Nanobody mutations against Mesorhizobium immunity protein 8

The target is immunity protein 8 of a polymorphic toxin system from Mesorhizobium.

Target sequence: MRAQYKGHRILDTDVGAFALDTWNPRDPTDFSVTIDFYAGPEGDNSADAFTATVCSPNWFLRSQGGKVFAAESVIFMRRFDYVELEKFLRDRCAATEGETWQAIGAQLTRLGRWEFDYRL

Starting nanobody, numbered sequentially along the chain: EVQLVESGGGLVQPGGSLRLSCAASGFTISSYDMSWVRQAPGKGLEWIGRIFPEGYGSYNPSLQSLVTISRDNSKNTLYLQMNSLRAEDTATYYCARHAGPGSREFDYWGQGTTVTVSS

Predicted starting complex, target first:
Amino acid sequence: MRAQYKGHRILDTDVGAFALDTWNPRDPTDFSVTIDFYAGPEGDNSADAFTATVCSPNWFLRSQGGKVFAAESVIFMRRFDYVELEKFLRDRCAATEGETWQAIGAQLTRLGRWEFDYRL
Amino acid sequence: EVQLVESGGGLVQPGGSLRLSCAASGFTISSYDMSWVRQAPGKGLEWIGRIFPEGYGSYNPSLQSLVTISRDNSKNTLYLQMNSLRAEDTATYYCARHAGPGSREFDYWGQGTTVTVSS
């Protein structure tokens, strides 16, 4: 079984539930945005959400500098570029295989917090 | 005025199938994450699954093989298909709208439709 990237959404806006491939930060080299990316079994019509922070190193240094920080589900881009972000997510999903979807989800949670991995 | 109205509940024999409907008004269902949730008598809420604006479904892993969520955008209606029903599937079933992208909070609920699975 192999994962397939099925899209993503930007979550930091009050734009409601629509695709945000036209979203751009005010400064593409100093930004942070929270996304969901969607992944499911290749050839299946299902997808789970994985939540990640996409940010620039400049933003990170300005906001987190001087502190110990364990970066979980963080994706760094020097400059925001939707095409590169989508390619990265697509390639990482396509490189992820497992015996079950549960096993794949456990691998993908390194990249974004899997919605079923959070059990409060 | 946002409204969600569930229908299609009733008495079903064990092993049977049932399709529930949720008619939405006051908003376009294809623009929101939409969920089904159930509550068995005397139990807490159990999330069943959701459909994304893009049309993909995401399901509670313990129910994934038994349920399918779909929608008909021309009727602004959400569906829950349930198969191989068992007594433990007896519950009130609700559809709910997520408050925003990625939110696990619901801002609107239906009144529910009751499914009873009885031999």

All structures and binding changes described here come from computer prediction, not from lab measurement.

The first mutant carries D33K in CDR1 and Y56F in CDR2. The starting binder cannot be placed reliably on the target, so what D33 and Y56 touch is unknown. The predicted binding outcome, with the start as the point of comparison, is a loss. Reversing a charge and removing a hydroxyl leave the placement uncertain, and no contact explains the result. The start remains the incumbent, the best design so far.

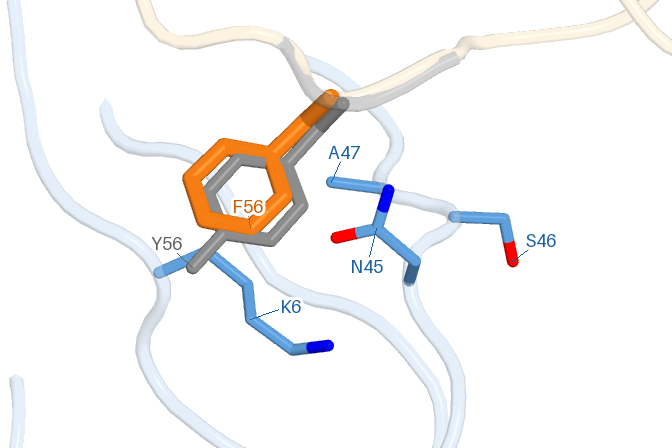
Y56F is shown with target K6, N45, S46 and A47, with the old side chain gray, the new one orange and target residues blue. These views use one predicted model apiece and draw its polar contacts as dashes; the text counts only contacts that most of the models share.

F52E in CDR2 trades an aromatic ring for an acid, while R104K in CDR3 keeps a positive charge. Neither old residue has known partners. With these mutations, the target is expected to find the binder a looser partner. The mutant has no dependable pose to suggest why, and it is dropped.

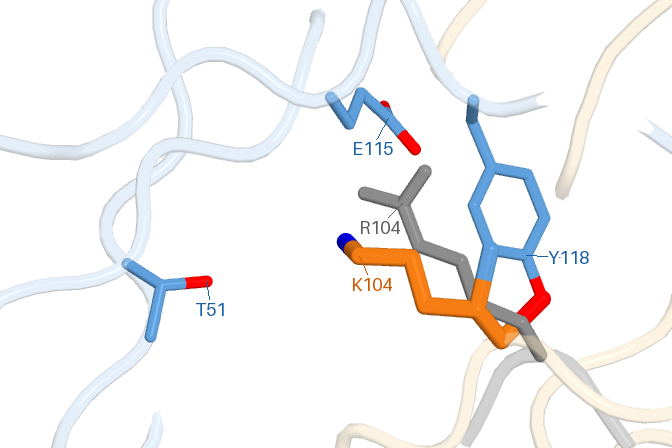
R104K is shown with target T51, E115 and Y118.

S31D adds an acid to CDR1 and P101R a long, basic side chain to CDR3, again at positions with undefined contacts. In the model, the pair appears to leave the binder worse at binding the target. Its placement stays unresolved, as does the cause, and the incumbent stands.

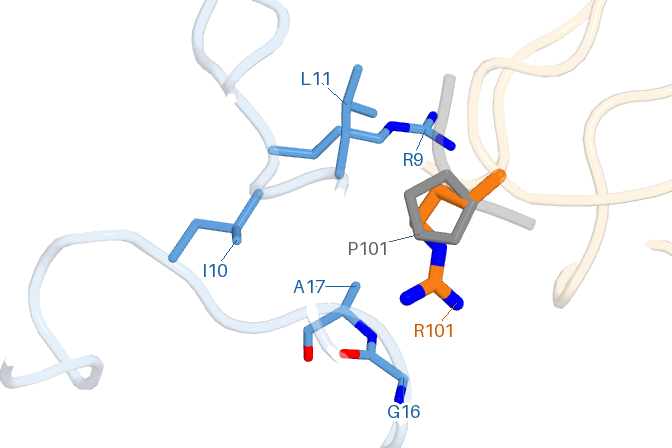
P101R is shown with target R9, I10 and L11.

D33N removes a charge from CDR1 and P53L frees the CDR2 backbone from a proline ring. No contacts can be assigned to the old residues. The computed call is that binding is down. The new residues cannot be located on the target either, and neither is kept.

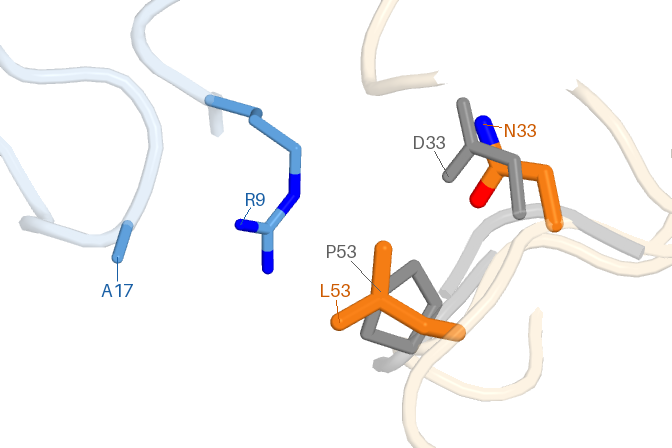
P53L and D33N are shown with target R9 and A17.

S58G removes a small polar side chain from CDR2 and R104E reverses a charge in CDR3, where the original partners are likewise unknown. Against the incumbent, the predicted outcome is a loss. There is no trustworthy complex to interpret, and the starting sequence stays.

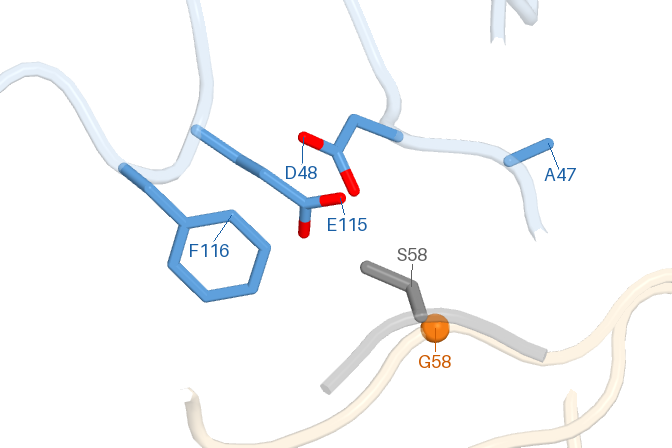
S58G is shown with target A47, D48, E115 and F116.

R50H puts a shorter, mostly neutral side chain in CDR2, and P101L puts a flexible hydrophobic one in CDR3. The old residues have no established contacts. The target is predicted to find this mutant a tighter partner, and it becomes the incumbent. The binder now takes a definite pose, with H50 hydrogen bonding to target E115 and L101 grazing target R9 and L11. The new bond or a less constrained CDR3 may help it settle, but the two effects cannot be separated.

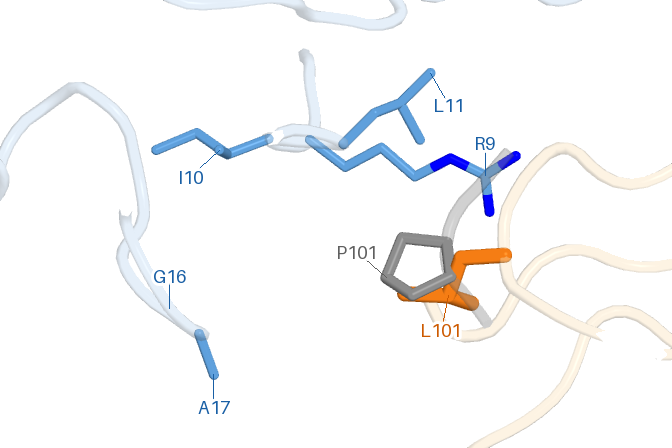
P101L is shown with target R9, I10 and L11.

Next, Y56F is combined with G102N. Binder Y56 rests against target K6 and A47 and hydrogen bonds to the K6 backbone, while G102 only brushes target R9 and L11. In the model, the mutations leave the binder better at binding, and both are carried forward. F56 gives up the hydrogen bond but adds target Y38 to its packing partners. N102 lies against target L11 and hydrogen bonds to target T51. Together these contacts plausibly outweigh the lost bond and the loss of packing between binder R104 and target E115.

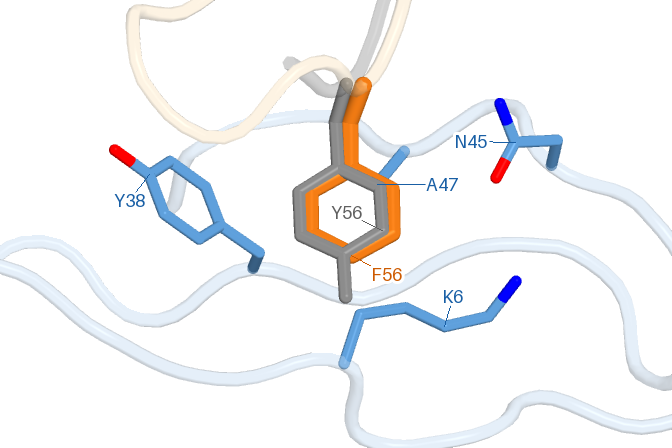
Y56F is shown with target K6, Y38, N45 and A47.

S58G, Y59R and N102P alter CDR2 and CDR3 together. S58 hydrogen bonds to target D48 and E115, Y59 leans on target S46, and N102 engages target L11 and T51. The computed call is that binding is sharply down, so the incumbent stays. The mutant has no reliable pose. Glycine and proline cannot make the old side-chain hydrogen bonds, which may contribute, though losing the ring at 59 could matter as much.

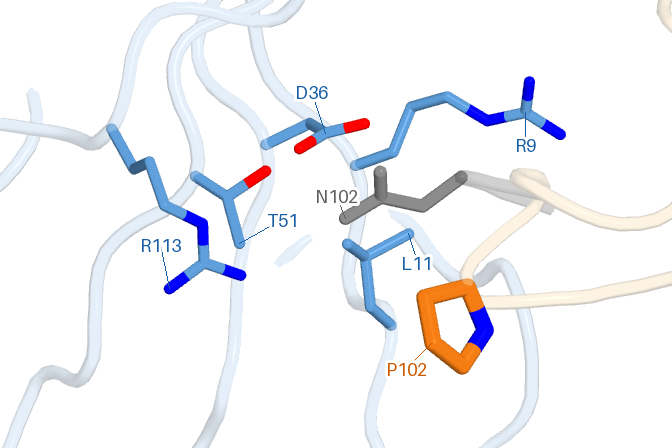
N102P is shown with target R9, L11, D36 and T51.

H50K and F56L both fall in CDR2, where H50 hydrogen bonds to target E115 and F56 sits against target K6, Y38 and A47. The predicted outcome is a gain, making this the incumbent. K50 forms a salt bridge with target E115, and L56 keeps the ring's partners while also reaching target N45. Elsewhere, binder W47 leaves target F116 and binder S58 loses its bond to target E115. Charge pairing, a better fit for the branched leucine, or both may account for the gain.

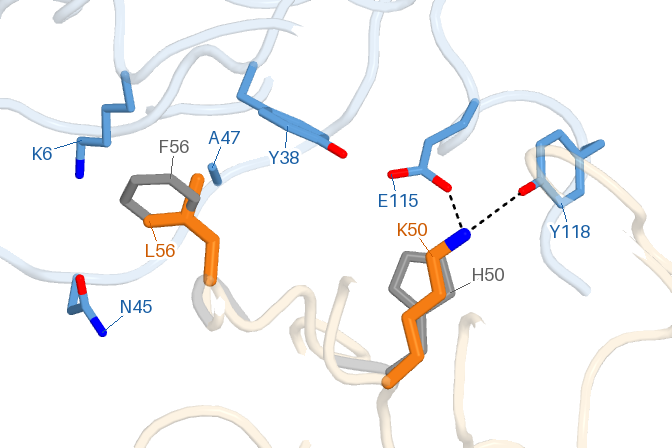
F56L and H50K are shown with target K6, Y38, N45, A47 and E115.

F52N and L56Y change two residues that meet target Y38. F52 also contacts target R9 and A49, and L56 target K6, N45 and A47. The target is expected to find this mutant a much looser partner, and it is set aside. It can no longer be positioned with confidence. A small amide probably covers this surface poorly compared with a phenyl ring, although the bulkier tyrosine at 56 may share the blame.

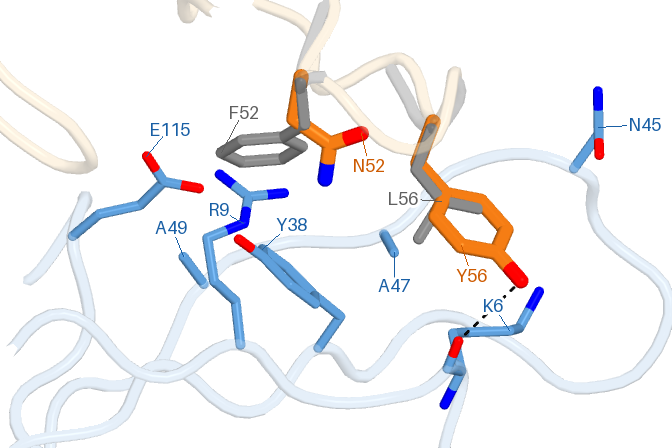
L56Y and F52N are shown with target K6, R9, Y38, N45, A47 and A49.

F52H and S58Y replace the ring lying on target R9, Y38 and A49 and the serine bonded to target D48. In the model, the binder appears far worse at binding, and the incumbent is unchanged. No clear pose remains. Histidine may be too polar for the patch under position 52, or tyrosine too large at 58.

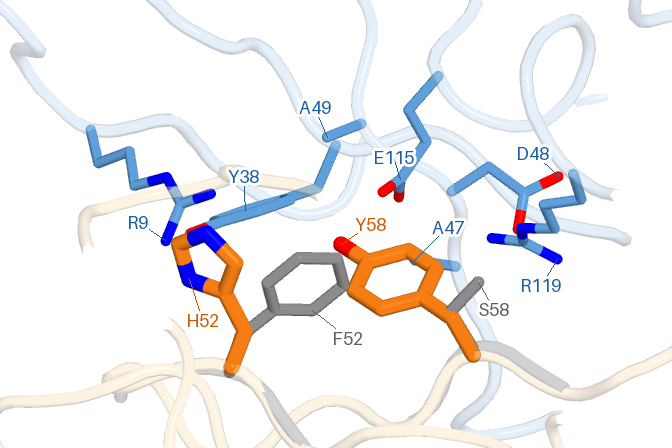
F52H and S58Y are laid onto the earlier design's pose, beside target R9, Y38, D48 and A49.

L56A and R104N shorten two side chains. L56 nestles among target K6, Y38, N45 and A47, while R104 touches target Y118 and lies near the like charge of target R113. The prediction is that binding is far down, and neither mutation is kept. The pose becomes uncertain. Any relief of charge repulsion seems too small to offset lost packing at one or both sites.

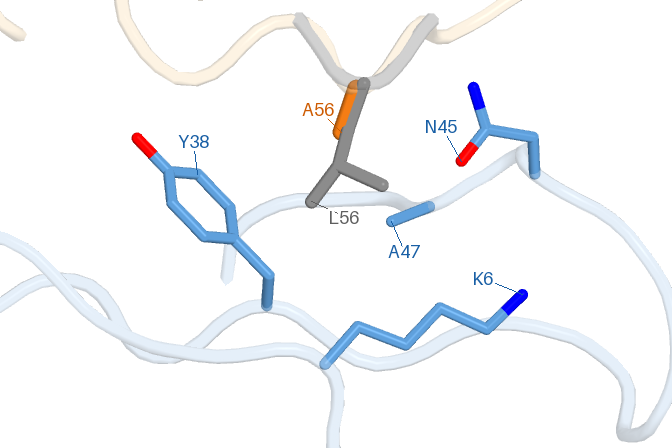
L56A is laid onto the earlier design's pose, beside target K6, Y38, N45 and A47.

L56Y and N102G restore two starting residues, replacing the leucine at target K6, Y38, N45 and A47 and the asparagine at target L11 and T51. The modelled outcome is a loss, so the incumbent holds. Y56 regains the hydrogen bond to the target K6 backbone but misses target N45. G102 only skims target R9, L11, D36 and E115. The recovered bond apparently does not repay the reduced packing and the missing bond to target T51.

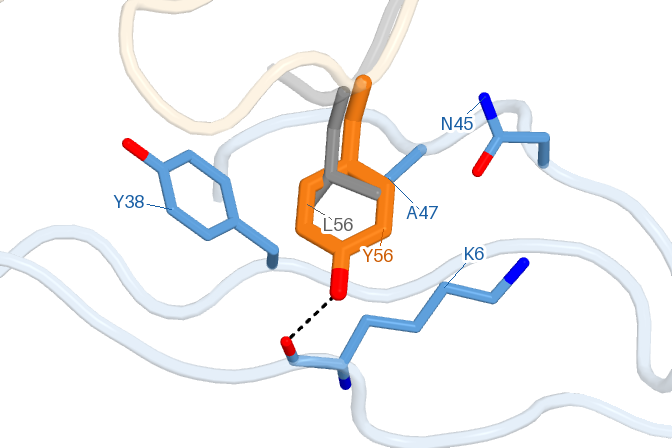
L56Y is shown with target K6, Y38, N45 and A47.

L56Y is then paired with L101P. L56 starts from the same contacts, and L101 rests on target R9. The target is predicted to find this mutant a looser partner, and it is dropped. Y56 again bonds to the target K6 backbone but packs against only target K6 and A47. P101 moves onto target L11, which binder N102 leaves, while binder W47 regains target F116. Poorer coverage at 56 and a proline-induced shift in CDR3 are both plausible causes.

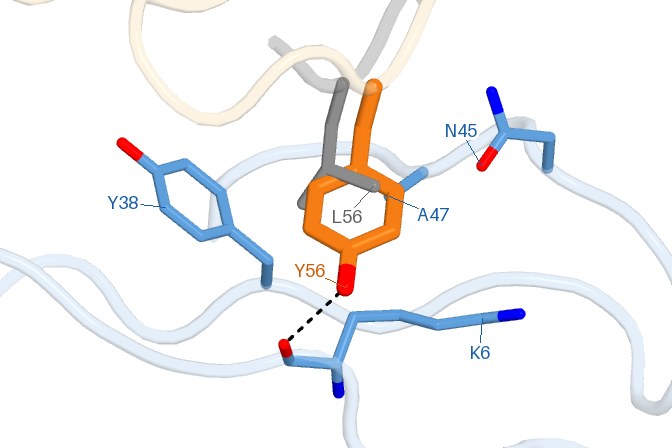
L56Y is shown among target K6, Y38, N45 and A47.

D33E and L101P change two partners of target R9, which forms a salt bridge with D33 and lies against L101. In the model, the pair leaves the binder much worse at binding, and the incumbent stays. E33 preserves the salt bridge and P101 again contacts target L11, so the contacts do not explain the size of the drop.

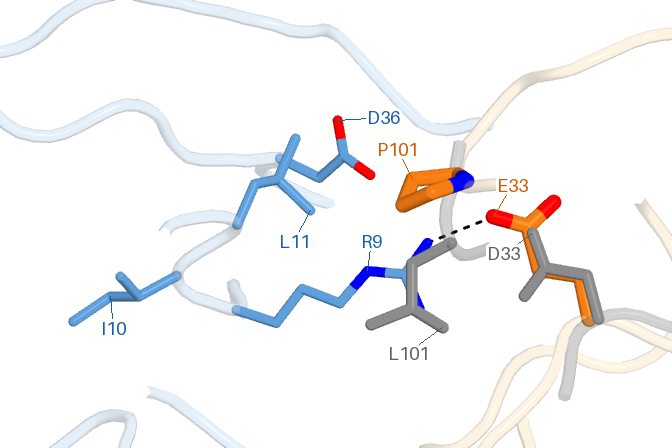
L101P and D33E are shown with target R9, I10, L11 and D36.

L56R and S58D bring charges into CDR2, where L56 packs among target K6, Y38, N45 and A47 and S58 hydrogen bonds to target D48. The computed call is that binding is steeply down, and the mutant is discarded. It has no settled pose. In the incumbent's arrangement, arginine would sit near target K6 and aspartate near target D48, so like-charge repulsion is a reasonable guess.

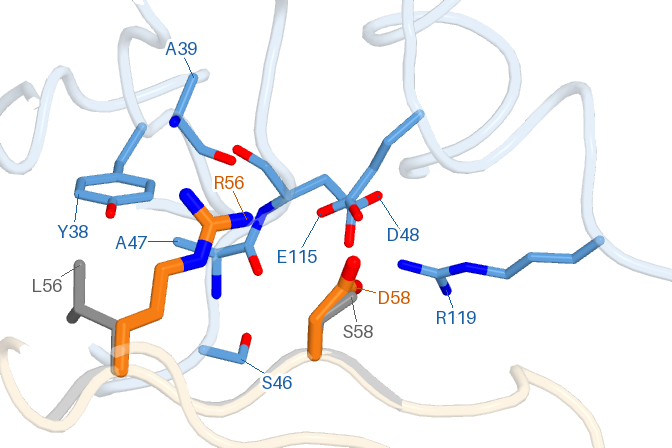
L56R and S58D are laid onto the earlier design's pose, beside target Y38, A47, D48 and E115.

S31T, P53T and S58Q come together. S31 has no consistent target contact, P53 lightly touches target R9, and S58 hydrogen bonds to target D48. The predicted outcome is a gain, and all three are carried forward. T31 still makes no steady contact, T53 hydrogen bonds to target R9, and Q58 packs against target D48. Binder E54 gains packing and a salt bridge with target R9, and binder P61 meets target Y118. In exchange, K50 loses its bridge to target E115, F52 leaves target R9, and N102 leaves target L11. A richer polar network around target R9 may drive the gain, but no single mutation can be credited.

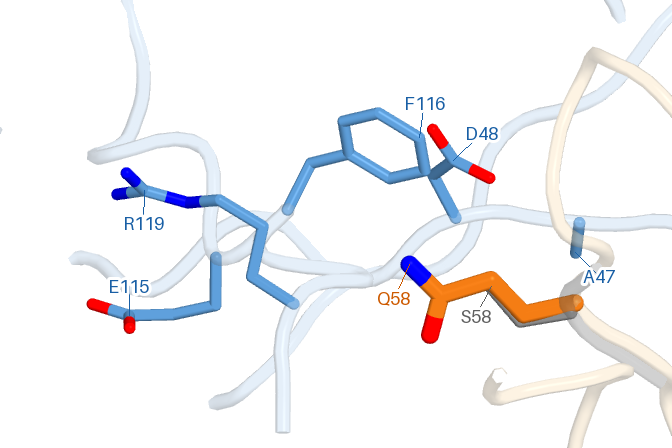
S58Q is shown with target A47, D48, E115 and F116.

D33I and E54D alter the acids that form salt bridges with target R9. E54 also packs against target R9 and Y38 and hydrogen bonds to the latter. The target is expected to find this mutant a far looser partner, and the incumbent stands. The binder's placement is again unclear. Isoleucine cannot pair with a charge and aspartate has less reach than glutamate, so either could disrupt the network.

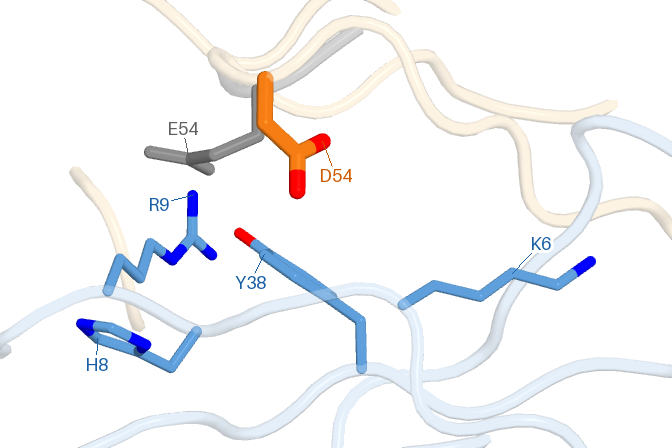
E54D is laid onto the earlier design's pose, beside target K6, H8, R9 and Y38.

The best design overall carries S31T, R50K, P53T, Y56L, S58Q, P101L and G102N. It has a confidently modelled interface and is predicted to bind far better than the start.

Final sequence: EVQLVESGGGLVQPGGSLRLSCAASGFTISTYDMSWVRQAPGKGLEWIGKIFTEGLGQYNPSLQSLVTISRDNSKNTLYLQMNSLRAEDTATYYCARHAGLNSREFDYWGQGTTVTVSS

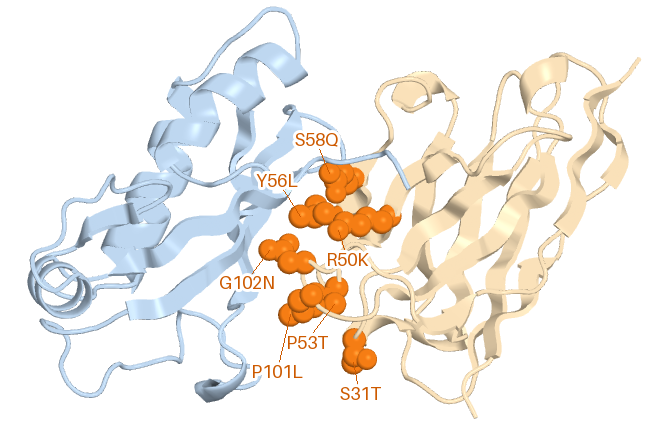
The whole final complex is shown with the target pale blue, the binder pale orange and the side chains that differ from the start as orange spheres.

The predictions favor a binder that surrounds target R9 with acids at 33 and 54, a hydrogen-bonding threonine at 53 and leucine at 101. Around target Y38 they favor hydrophobic packing from phenylalanine at 52 and leucine at 56, with the backbones of binder G55 and G57 bonding to the target loop from N45 to A47. Neutral amides suit position 58, against target D48, and position 102, which bonds to target D36 and T51. Binder R104 pairs with target E115 and D117, while binder F106 and framework residues V37, L45, W47, N60 and P61 together receive target Y118 and L120. Binder T31 and K50 have no steady contact in the final complex.

Because the mutations always come in groups, the cautions are inferences. The predictions disfavor combinations that replace D33, F52 or R104, shorten E54, return tyrosine to 56 or shrink it to alanine, put proline at 101 or 102, or set like charges beside target K6 and D48.